User: The target is the S23 ribosomal protein from Bacteroidota, or possibly one domain of it.

Target sequence: MSKQLEERFSTYAIDVRDFCRALKWDVINIQYIRQVIRSSGSIGANYIEASDDLGKLDEKMKIKISRREAKETVYWLGLVLTYDNLDLTDKQTKLIDEGNQIRKILSAILNKLN

Starting minibinder sequence: MPEPTPDDLLTVADLAMEVIRRYPGESVSDQADRLIAALREEGIADKFSREELEEAIEHFRRLQ

Predicted complex (target, then binder):
Amino acid sequence: MSKQLEERFSTYAIDVRDFCRALKWDVINIQYIRQVIRSSGSIGANYIEASDDLGKLDEKMKIKISRREAKETVYWLGLVLTYDNLDLTDKQTKLIDEGNQIRKILSAILNKLN
Amino acid sequence: MPEPTPDDLLTVADLAMEVIRRYPGESVSDQADRLIAALREEGIADKFSREELEEAIEHFRRLQ
């Protein structure tokens, strides 16, 4: 398990949280905010659980779940409404890109665990 | 109008999606009537305009 990756995933969850705080909180966005806060936090949580030394099958399962949560986070980020705020739209794009990079990292980890 | 809390927003969003699911053939206006009635039961109807409830219903219908 990588301490640098733990920090990266924690930073990502914080960045998603801060992005959500800047969104307009209306009936529409509240659904996506609820979902993306949960999923982005779960990336790091499952990654940390993979390091519990409970065997290779358990490690693989936790990394797969972490990757699934990264995929879900990208999905919810694509649904939030920035209402044409250019700074928020730019942040949204960057967070989607980072979420996709996290998916690639977790896939590479899974390939090495085979 | 009093400001809705995040819990109020979640309640409206959940009820709107439930109304859409239960009454899929109704107009946005008729679904808004049902949503407003449900929000009166929750004690929060006065926090939301009809216009904003119809906009939410229109949005969530496209996700169905």
């Amino acid at each position: 398990m990588s301490k640098q990756l733990e920090e990266r995933f924690s930073t990502y969850a914080i960045d998603v949280r801060d992005f959500c705080r800047a969104l307009k909180w209306d009936v529409i966005n509240i659904q996506y905010i609820r979902q993306v806060i949960r999923s982005s936090g779960s990336i790091g949580a499952n990654y940390i659980e993979a390091s519990d030394d409970l065997g290779k099958l358990d490690e693989k399962m936790k990394i797969k779940i972490s990757r699934r949560e990264a995929k879900e986070t990208v999905y919810w980020l694509g649904l939030v409404l920035t209402y044409d705020n250019l700074d928020l739209t730019d942040k949204q794009t960057k967070l989607i890109d980072e979420g996709n990079q996290i998916r690639k990292i977790l896939s590479a980890i899974l390939n090495k665990l085979n | 109008m009093p400001e809705p809390t995040p819990d109020d927003l979640l309640t409206v969003a959940d009820l709107a999606m439930e109304v859409i699911r239960r009454y899929p053939g109704e107009s946005v206006s008729d679904q808004a009537d049902r949503l407003i009635a449900a929000l009166r039961e929750e004690g929060i109807a006065d926090k939301f305009s009809r216009e904003e409830l119809e906009e939410a219903i229109e949005h969530f219908r496209r996700l169905q």

Expert: All structures and binding changes here come from a model's assessment of each variant's interface, so they are computed, not measured.

User: Is the binder mutation pair L9F and D14V beneficial, detrimental or neutral?

Expert: Strongly detrimental, the model predicts. In the starting binder's first helix, Leu9 rests against target Trp25, Asp26, Val27 and Ile30, while Asp14 hydrogen-bonds to target Gln31 and forms a salt bridge with Arg34. Phenylalanine adds bulk and valine cannot make those polar bonds. The variant has no reliable placement, and either mutation could be responsible.

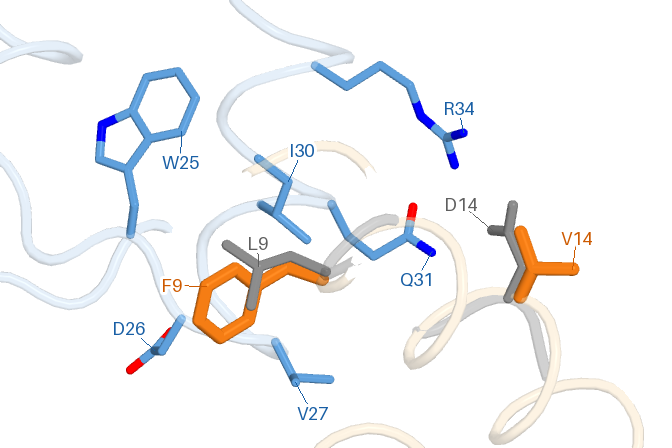
D14V and L9F, overlaid on the earlier pose near target Trp25, Val27, Gln31 and Arg34, with old side chains gray, new ones orange and target residues blue. Each close-up shows one of several predicted models, with close polar atoms joined by dashes; some don't hold up in repeat predictions, and the text doesn't count them.

User: D14L with F60M: good idea or bad idea for binding?

Expert: Bad idea; predicted binding drops sharply, leaving no dependable pose. Leucine cannot reproduce binder Asp14's polar bonds, and flexible methionine replaces the Phe60 ring in the third helix, which covers target Val27, Ile28 and Gln31. The starting design stays.

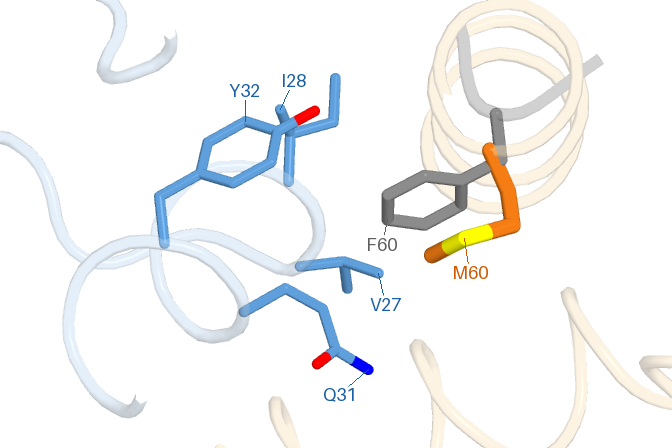
F60M, overlaid on the earlier pose beside target Val27, Ile28, Gln31 and Tyr32.

User: Is binding enhanced by H59Y plus F60I?

Expert: No, it is predicted to be greatly diminished. Binder His59 lies against target Ile28 and hydrogen-bonds to Tyr32. Tyrosine may be too long for that bond, and isoleucine removes the neighboring ring, but with the pose uncertain, neither explanation can be checked.

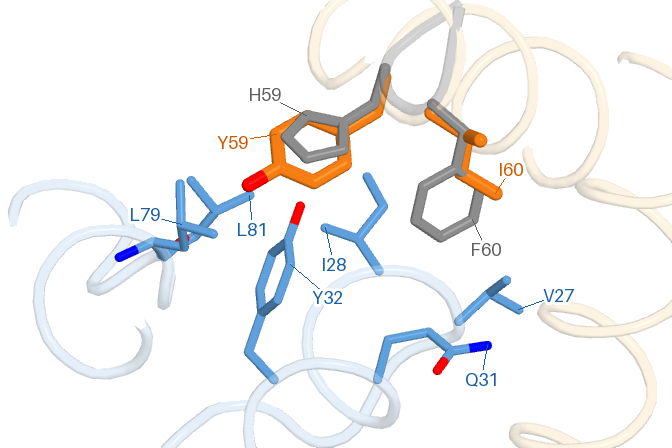
H59Y and F60I, overlaid on the earlier pose near target Val27, Ile28, Gln31 and Tyr32.

User: Will A13N and E55Y let the binder engage the target more strongly?

Expert: Yes, more strongly, according to the model. Binder Ala13 touched target Gln31, whereas Asn13 hydrogen-bonds to the backbone of target Val27. In the third helix, Glu55 only grazed target Ile28, while Tyr55 lies against both Ile28 and Tyr83. An amide suits an exposed loop backbone and a ring suits hydrophobic neighbors, so either may help.

Binder Leu10 also gains target Gln31, while binder Pro6 leaves Trp25, Met17 leaves Gln31, and Asp14 loses its salt bridge. This becomes the best design so far.

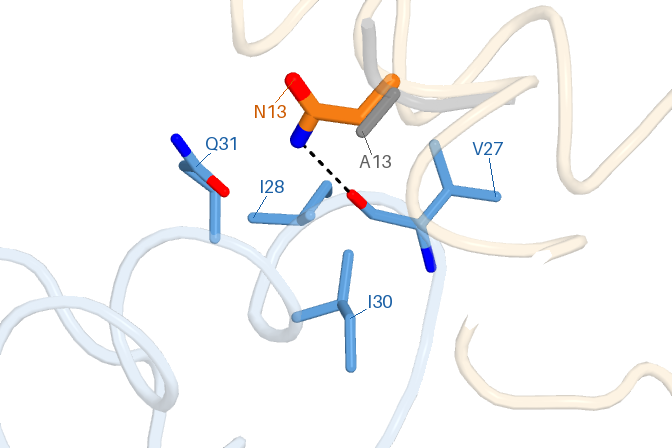
A13N beside target Val27, Ile28, Ile30 and Gln31.

User: Does adding N13Y and H59W impair binding?

Expert: Yes, predicted binding is badly impaired. Binder Tyr13 touches target Gln31 but gives up the backbone hydrogen bond. Trp59 keeps the histidine's contacts with target Ile28, Leu81 and Tyr32. Binder Leu10 loses Gln31 and Tyr55 loses Tyr83. The missing bond is a plausible cause, though tryptophan's bulk may contribute.

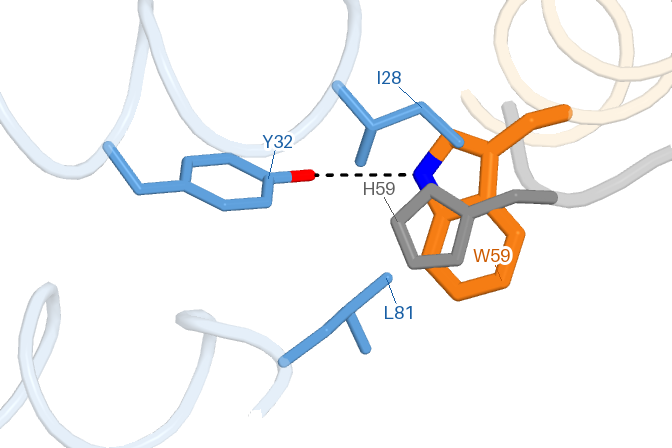
H59W beside target Ile28, Tyr32 and Leu81.

User: Which label fits I20V with E41R: beneficial, detrimental or neutral?

Expert: Beneficial, in the prediction. Neither binder position, in the first and second helices respectively, touches the target steadily before or after, and binder Phe60 loosens its hold on target Val27 and Ile28. The contacts don't explain the gain. Both mutations carry forward into the best design so far.

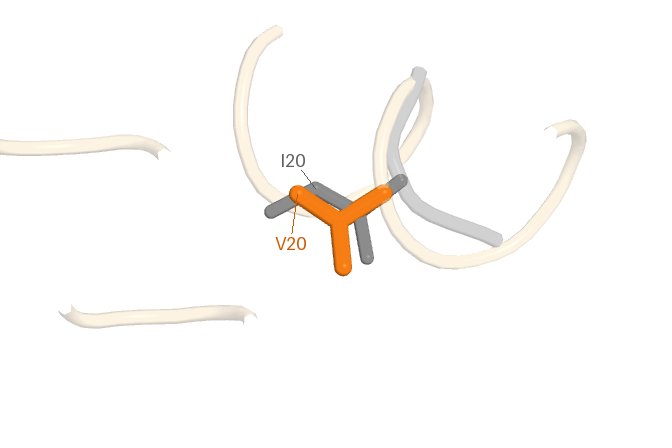
I20V, with no target residue close enough to be drawn.

User: Is Y55W a good idea or a bad one?

Expert: A bad one; expected affinity falls steeply and the binder has no settled placement. Binder Tyr55 fits against target Ile28 and Tyr83. Tryptophan is also aromatic, but it is wider and lacks the hydroxyl, which suggests that not just any ring will do.

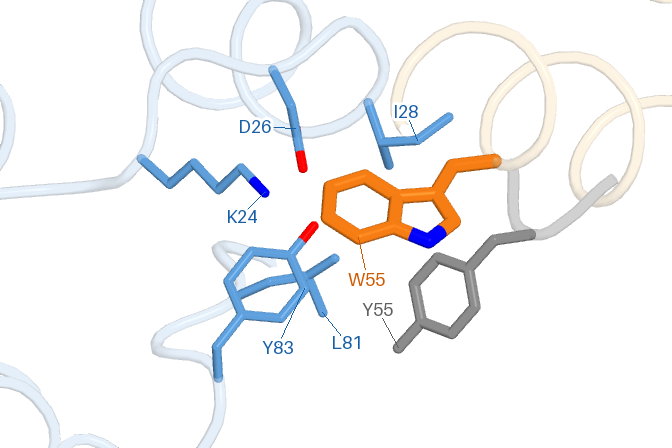
Y55W among target Lys24, Asp26, Ile28, Leu81 and Tyr83.

User: Do V12I and N13D enhance binding?

Expert: No, modelled binding is much diminished, with no trustworthy pose. Binder Val12 touches target Val27, which isoleucine may crowd. Binder Asn13 bonds to that residue's backbone and touches target Ile30. Aspartate has a similar shape, but brings a charge and lacks the amide's hydrogen-bond donor.

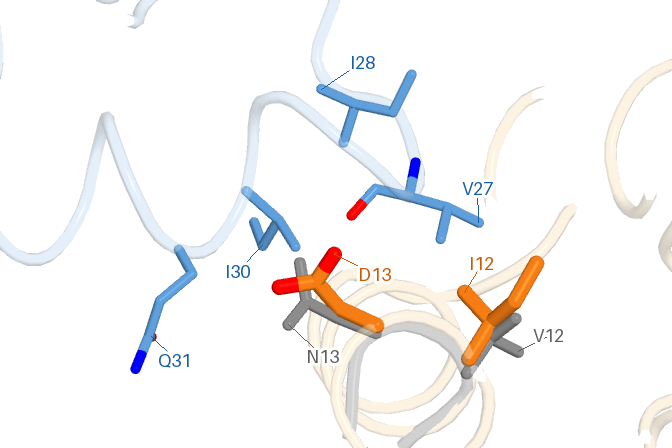
N13D and V12I, overlaid on the earlier pose near target Val27, Ile28, Ile30 and Gln31.

User: Will A56V make the binder engage more strongly?

Expert: No, far less strongly, by the prediction. Binder Ala56, in the third helix, sits against target Val27, and with valine the model cannot place the binder reliably. There is probably little room for a branched side chain, which also suits a helix less well.

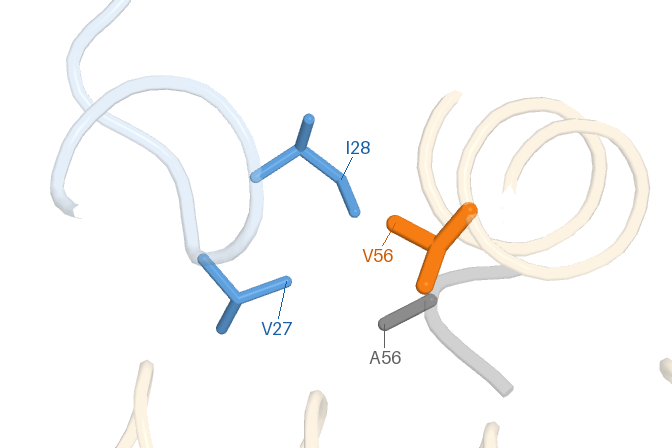
A56V beside target Val27 and Ile28.

User: Do L10K and E52D impair binding?

Expert: Yes, severely in the model, and no clear pose remains. Binder Leu10 covers target Ile30 and Gln31, while binder Glu52 only brushes Val27. Lysine puts a positive charge on a hydrophobic contact near target Arg34, making it the likelier culprit, though the shorter Asp52 may matter too.

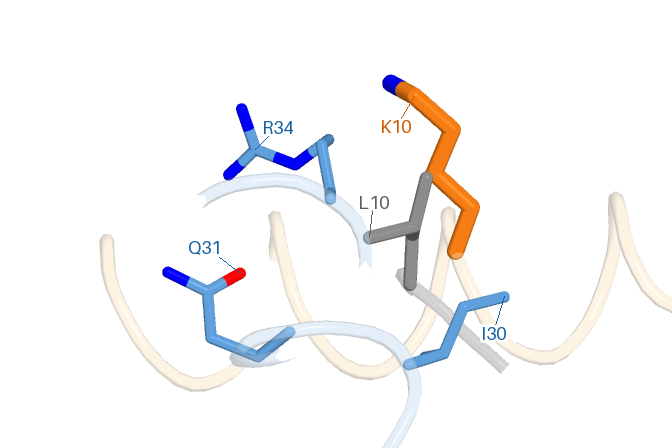
L10K beside target Ile30, Gln31 and Arg34.

User: Choose a label for L9F with N13A: beneficial, detrimental or neutral.

Expert: Predicted to be very detrimental, with the placement uncertain. Phenylalanine enlarges binder Leu9 where it meets target Asp26, Val27 and Ile30, and alanine removes binder Asn13's backbone bond. Their effects can't be separated.

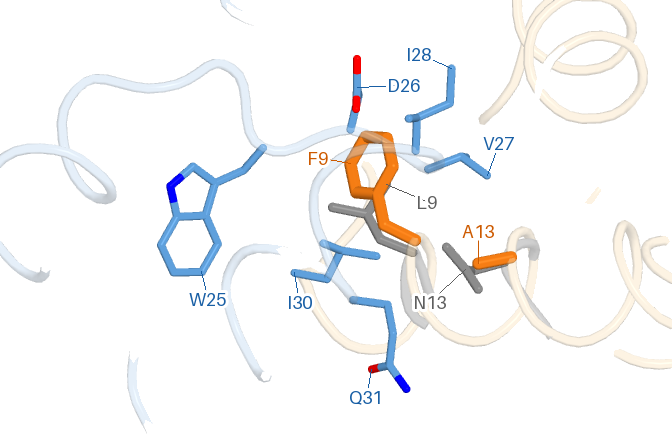
L9F and N13A, overlaid on the earlier pose near target Asp26, Val27, Ile30 and Gln31.

User: And L9F with H59D, good idea or bad?

Expert: Bad; computed binding drops heavily, without a credible pose. Aspartate replaces binder His59's ring with a short, charged group, poorly suited to target Ile28 and Leu81. Every variant with binder Phe9 has fared badly, but always alongside another mutation.

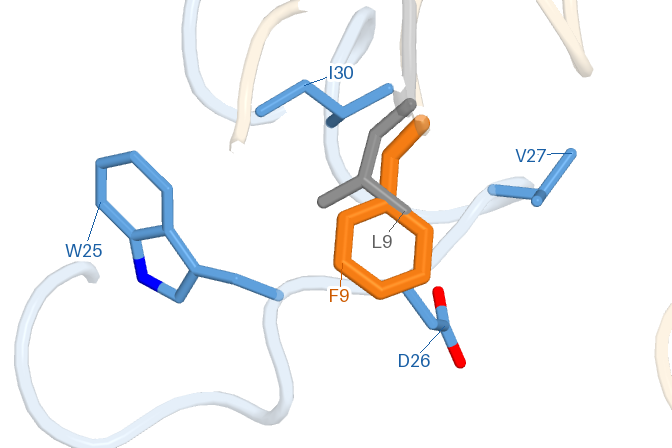
L9F, overlaid on the earlier pose beside target Trp25, Asp26, Val27 and Ile30.

User: Is binding enhanced by F48I and F60L?

Expert: No, the prediction is that it's diminished. In a binder loop, Ile48 keeps Phe48's contact with target Val27. Binder Phe60 now only skims target Val27, Ile28 and Tyr32, and Leu60 makes no steady contact. Binder Pro6 regains target Trp25, but the smaller side chains may fill the space less well than the rings.

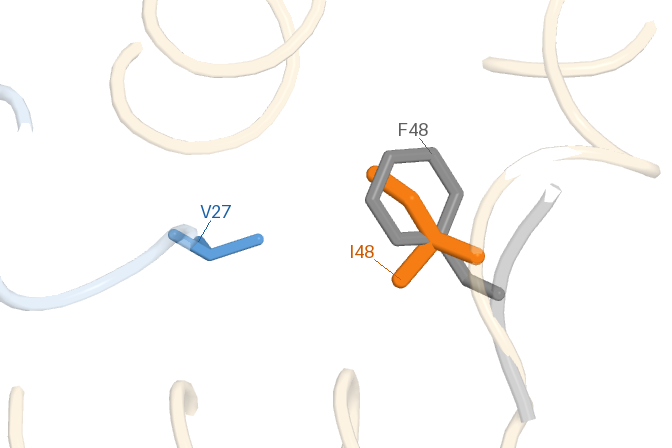
F48I beside target Val27.

User: Will L9I and L63I give stronger engagement?

Expert: No, much weaker engagement is expected, with no reliable pose. Binder Leu9 nestles against target Asp26, Val27 and Ile30, while binder Leu63 just reaches Tyr32. Isoleucine is the same size but branches nearer the backbone, which could spoil the fit or strain either helix.

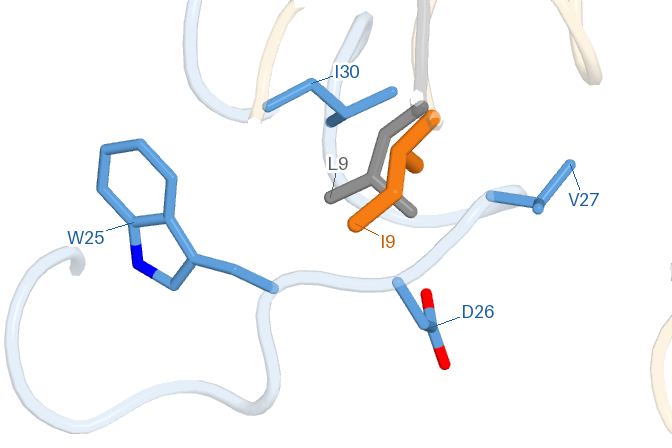
L9I, overlaid on the earlier pose beside target Trp25, Asp26, Val27 and Ile30.

User: Does V12A impair binding?

Expert: No, it improves predicted binding. Binder Ala12 touches target Val27 just as valine did, so the contacts alone don't explain the gain. Alanine favors helices, and its small size may let Val27 settle closer. This is now the best design so far.

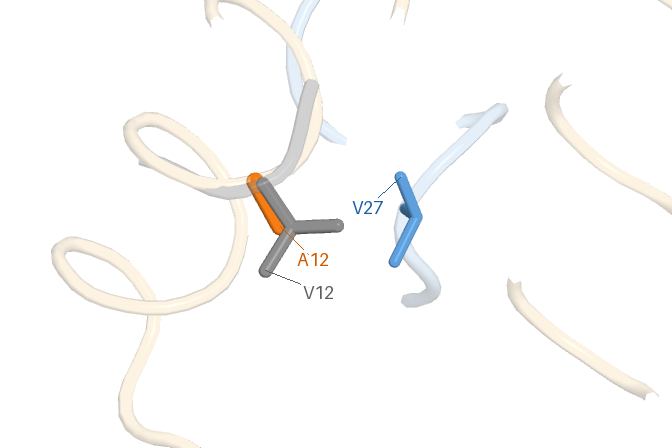
V12A beside target Val27.

User: Is F60Q beneficial, detrimental or neutral?

Expert: Highly detrimental, as modelled. Binder Phe60 only lightly touches the target, and Gln60 has no steady contact. Yet binder Leu10 also loses target Gln31, Ala56 loses Ile28, and His59 loses Leu81. That spread suggests the ring supports the surrounding interface in a way polar glutamine cannot.

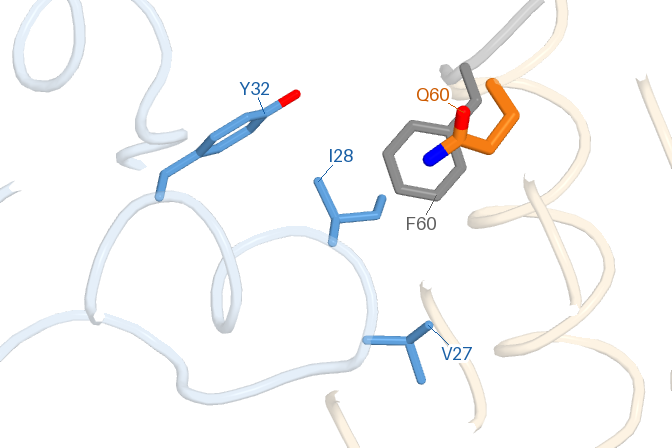
F60Q near target Val27, Ile28 and Tyr32.

User: Good idea or bad idea: A56P?

Expert: Bad idea; predicted binding drops. Like the alanine, binder Pro56 touches target Val27 and Ile28. Proline lacks the backbone hydrogen that a helix uses for bonding, so distortion of the third helix is a reasonable guess.

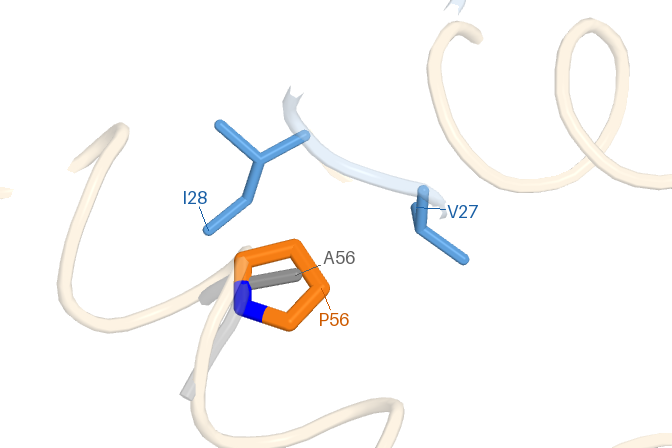
A56P beside target Val27 and Ile28.

User: Is binding enhanced by L10A with H59Q?

Expert: No, it is greatly diminished in the prediction. Binder Leu10 covered target Ile30, Gln31 and Arg34, and binder His59 met Ile28 and Leu81 while bonding to Tyr32. Neither replacement keeps a steady contact, and binder Tyr55 loses target Tyr83. Alanine is probably too short, and glutamine lacks the flat ring.

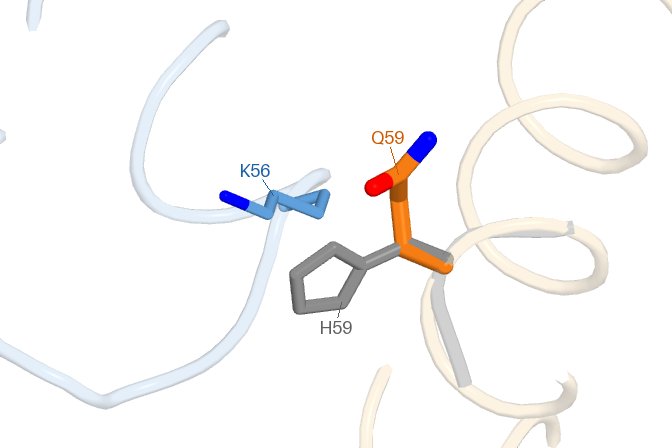
H59Q near target Lys56, with the old binder laid onto the new pose.

User: Which design comes out best overall?

Expert: The one carrying A13N, E55Y, I20V, E41R and V12A. Its predicted binding is far better than the starting design's, and its modelled interface is confident.

Final sequence: MPEPTPDDLLTANDLAMEVVRRYPGESVSDQADRLIAALRREGIADKFSREELEYAIEHFRRLQ

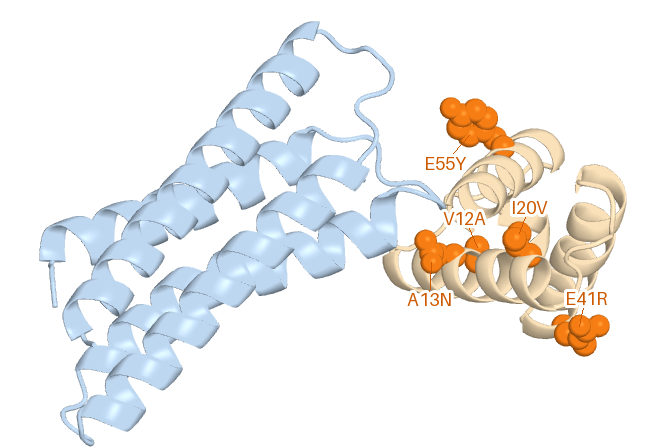
The whole final complex, with the target pale blue, the binder pale orange and side chains that differ from the start as orange spheres.

User: What does this target want from a binder?

Expert: The predictions favor a close, mostly hydrophobic fit around the target's Val27 and Ile28 loop. Binder Leu9, Ala12, Phe48 and Ala56 surround Val27, with small side chains preferred at 12 and 56. Binder Leu10 covers target Ile30, Gln31 and Arg34. Rings serve the other side: binder Tyr55 against target Ile28 and Tyr83, and binder His59 against Ile28 and Leu81, with Phe60 apparently in support.

The favored polar contacts are hydrogen bonds from binder Asn13 to the target's Val27 backbone and from binder His59 to target Tyr32. The starting salt bridge to target Arg34 seems dispensable.

Single mutations argue against tryptophan at binder position 55, valine or proline at 56, and glutamine at 60. Paired mutations suggest, less firmly, avoiding reshaped side chains at 9, charged or shortened ones at 10, and replacements for Asn13 or His59. Whether any of these designs really binds remains unknown.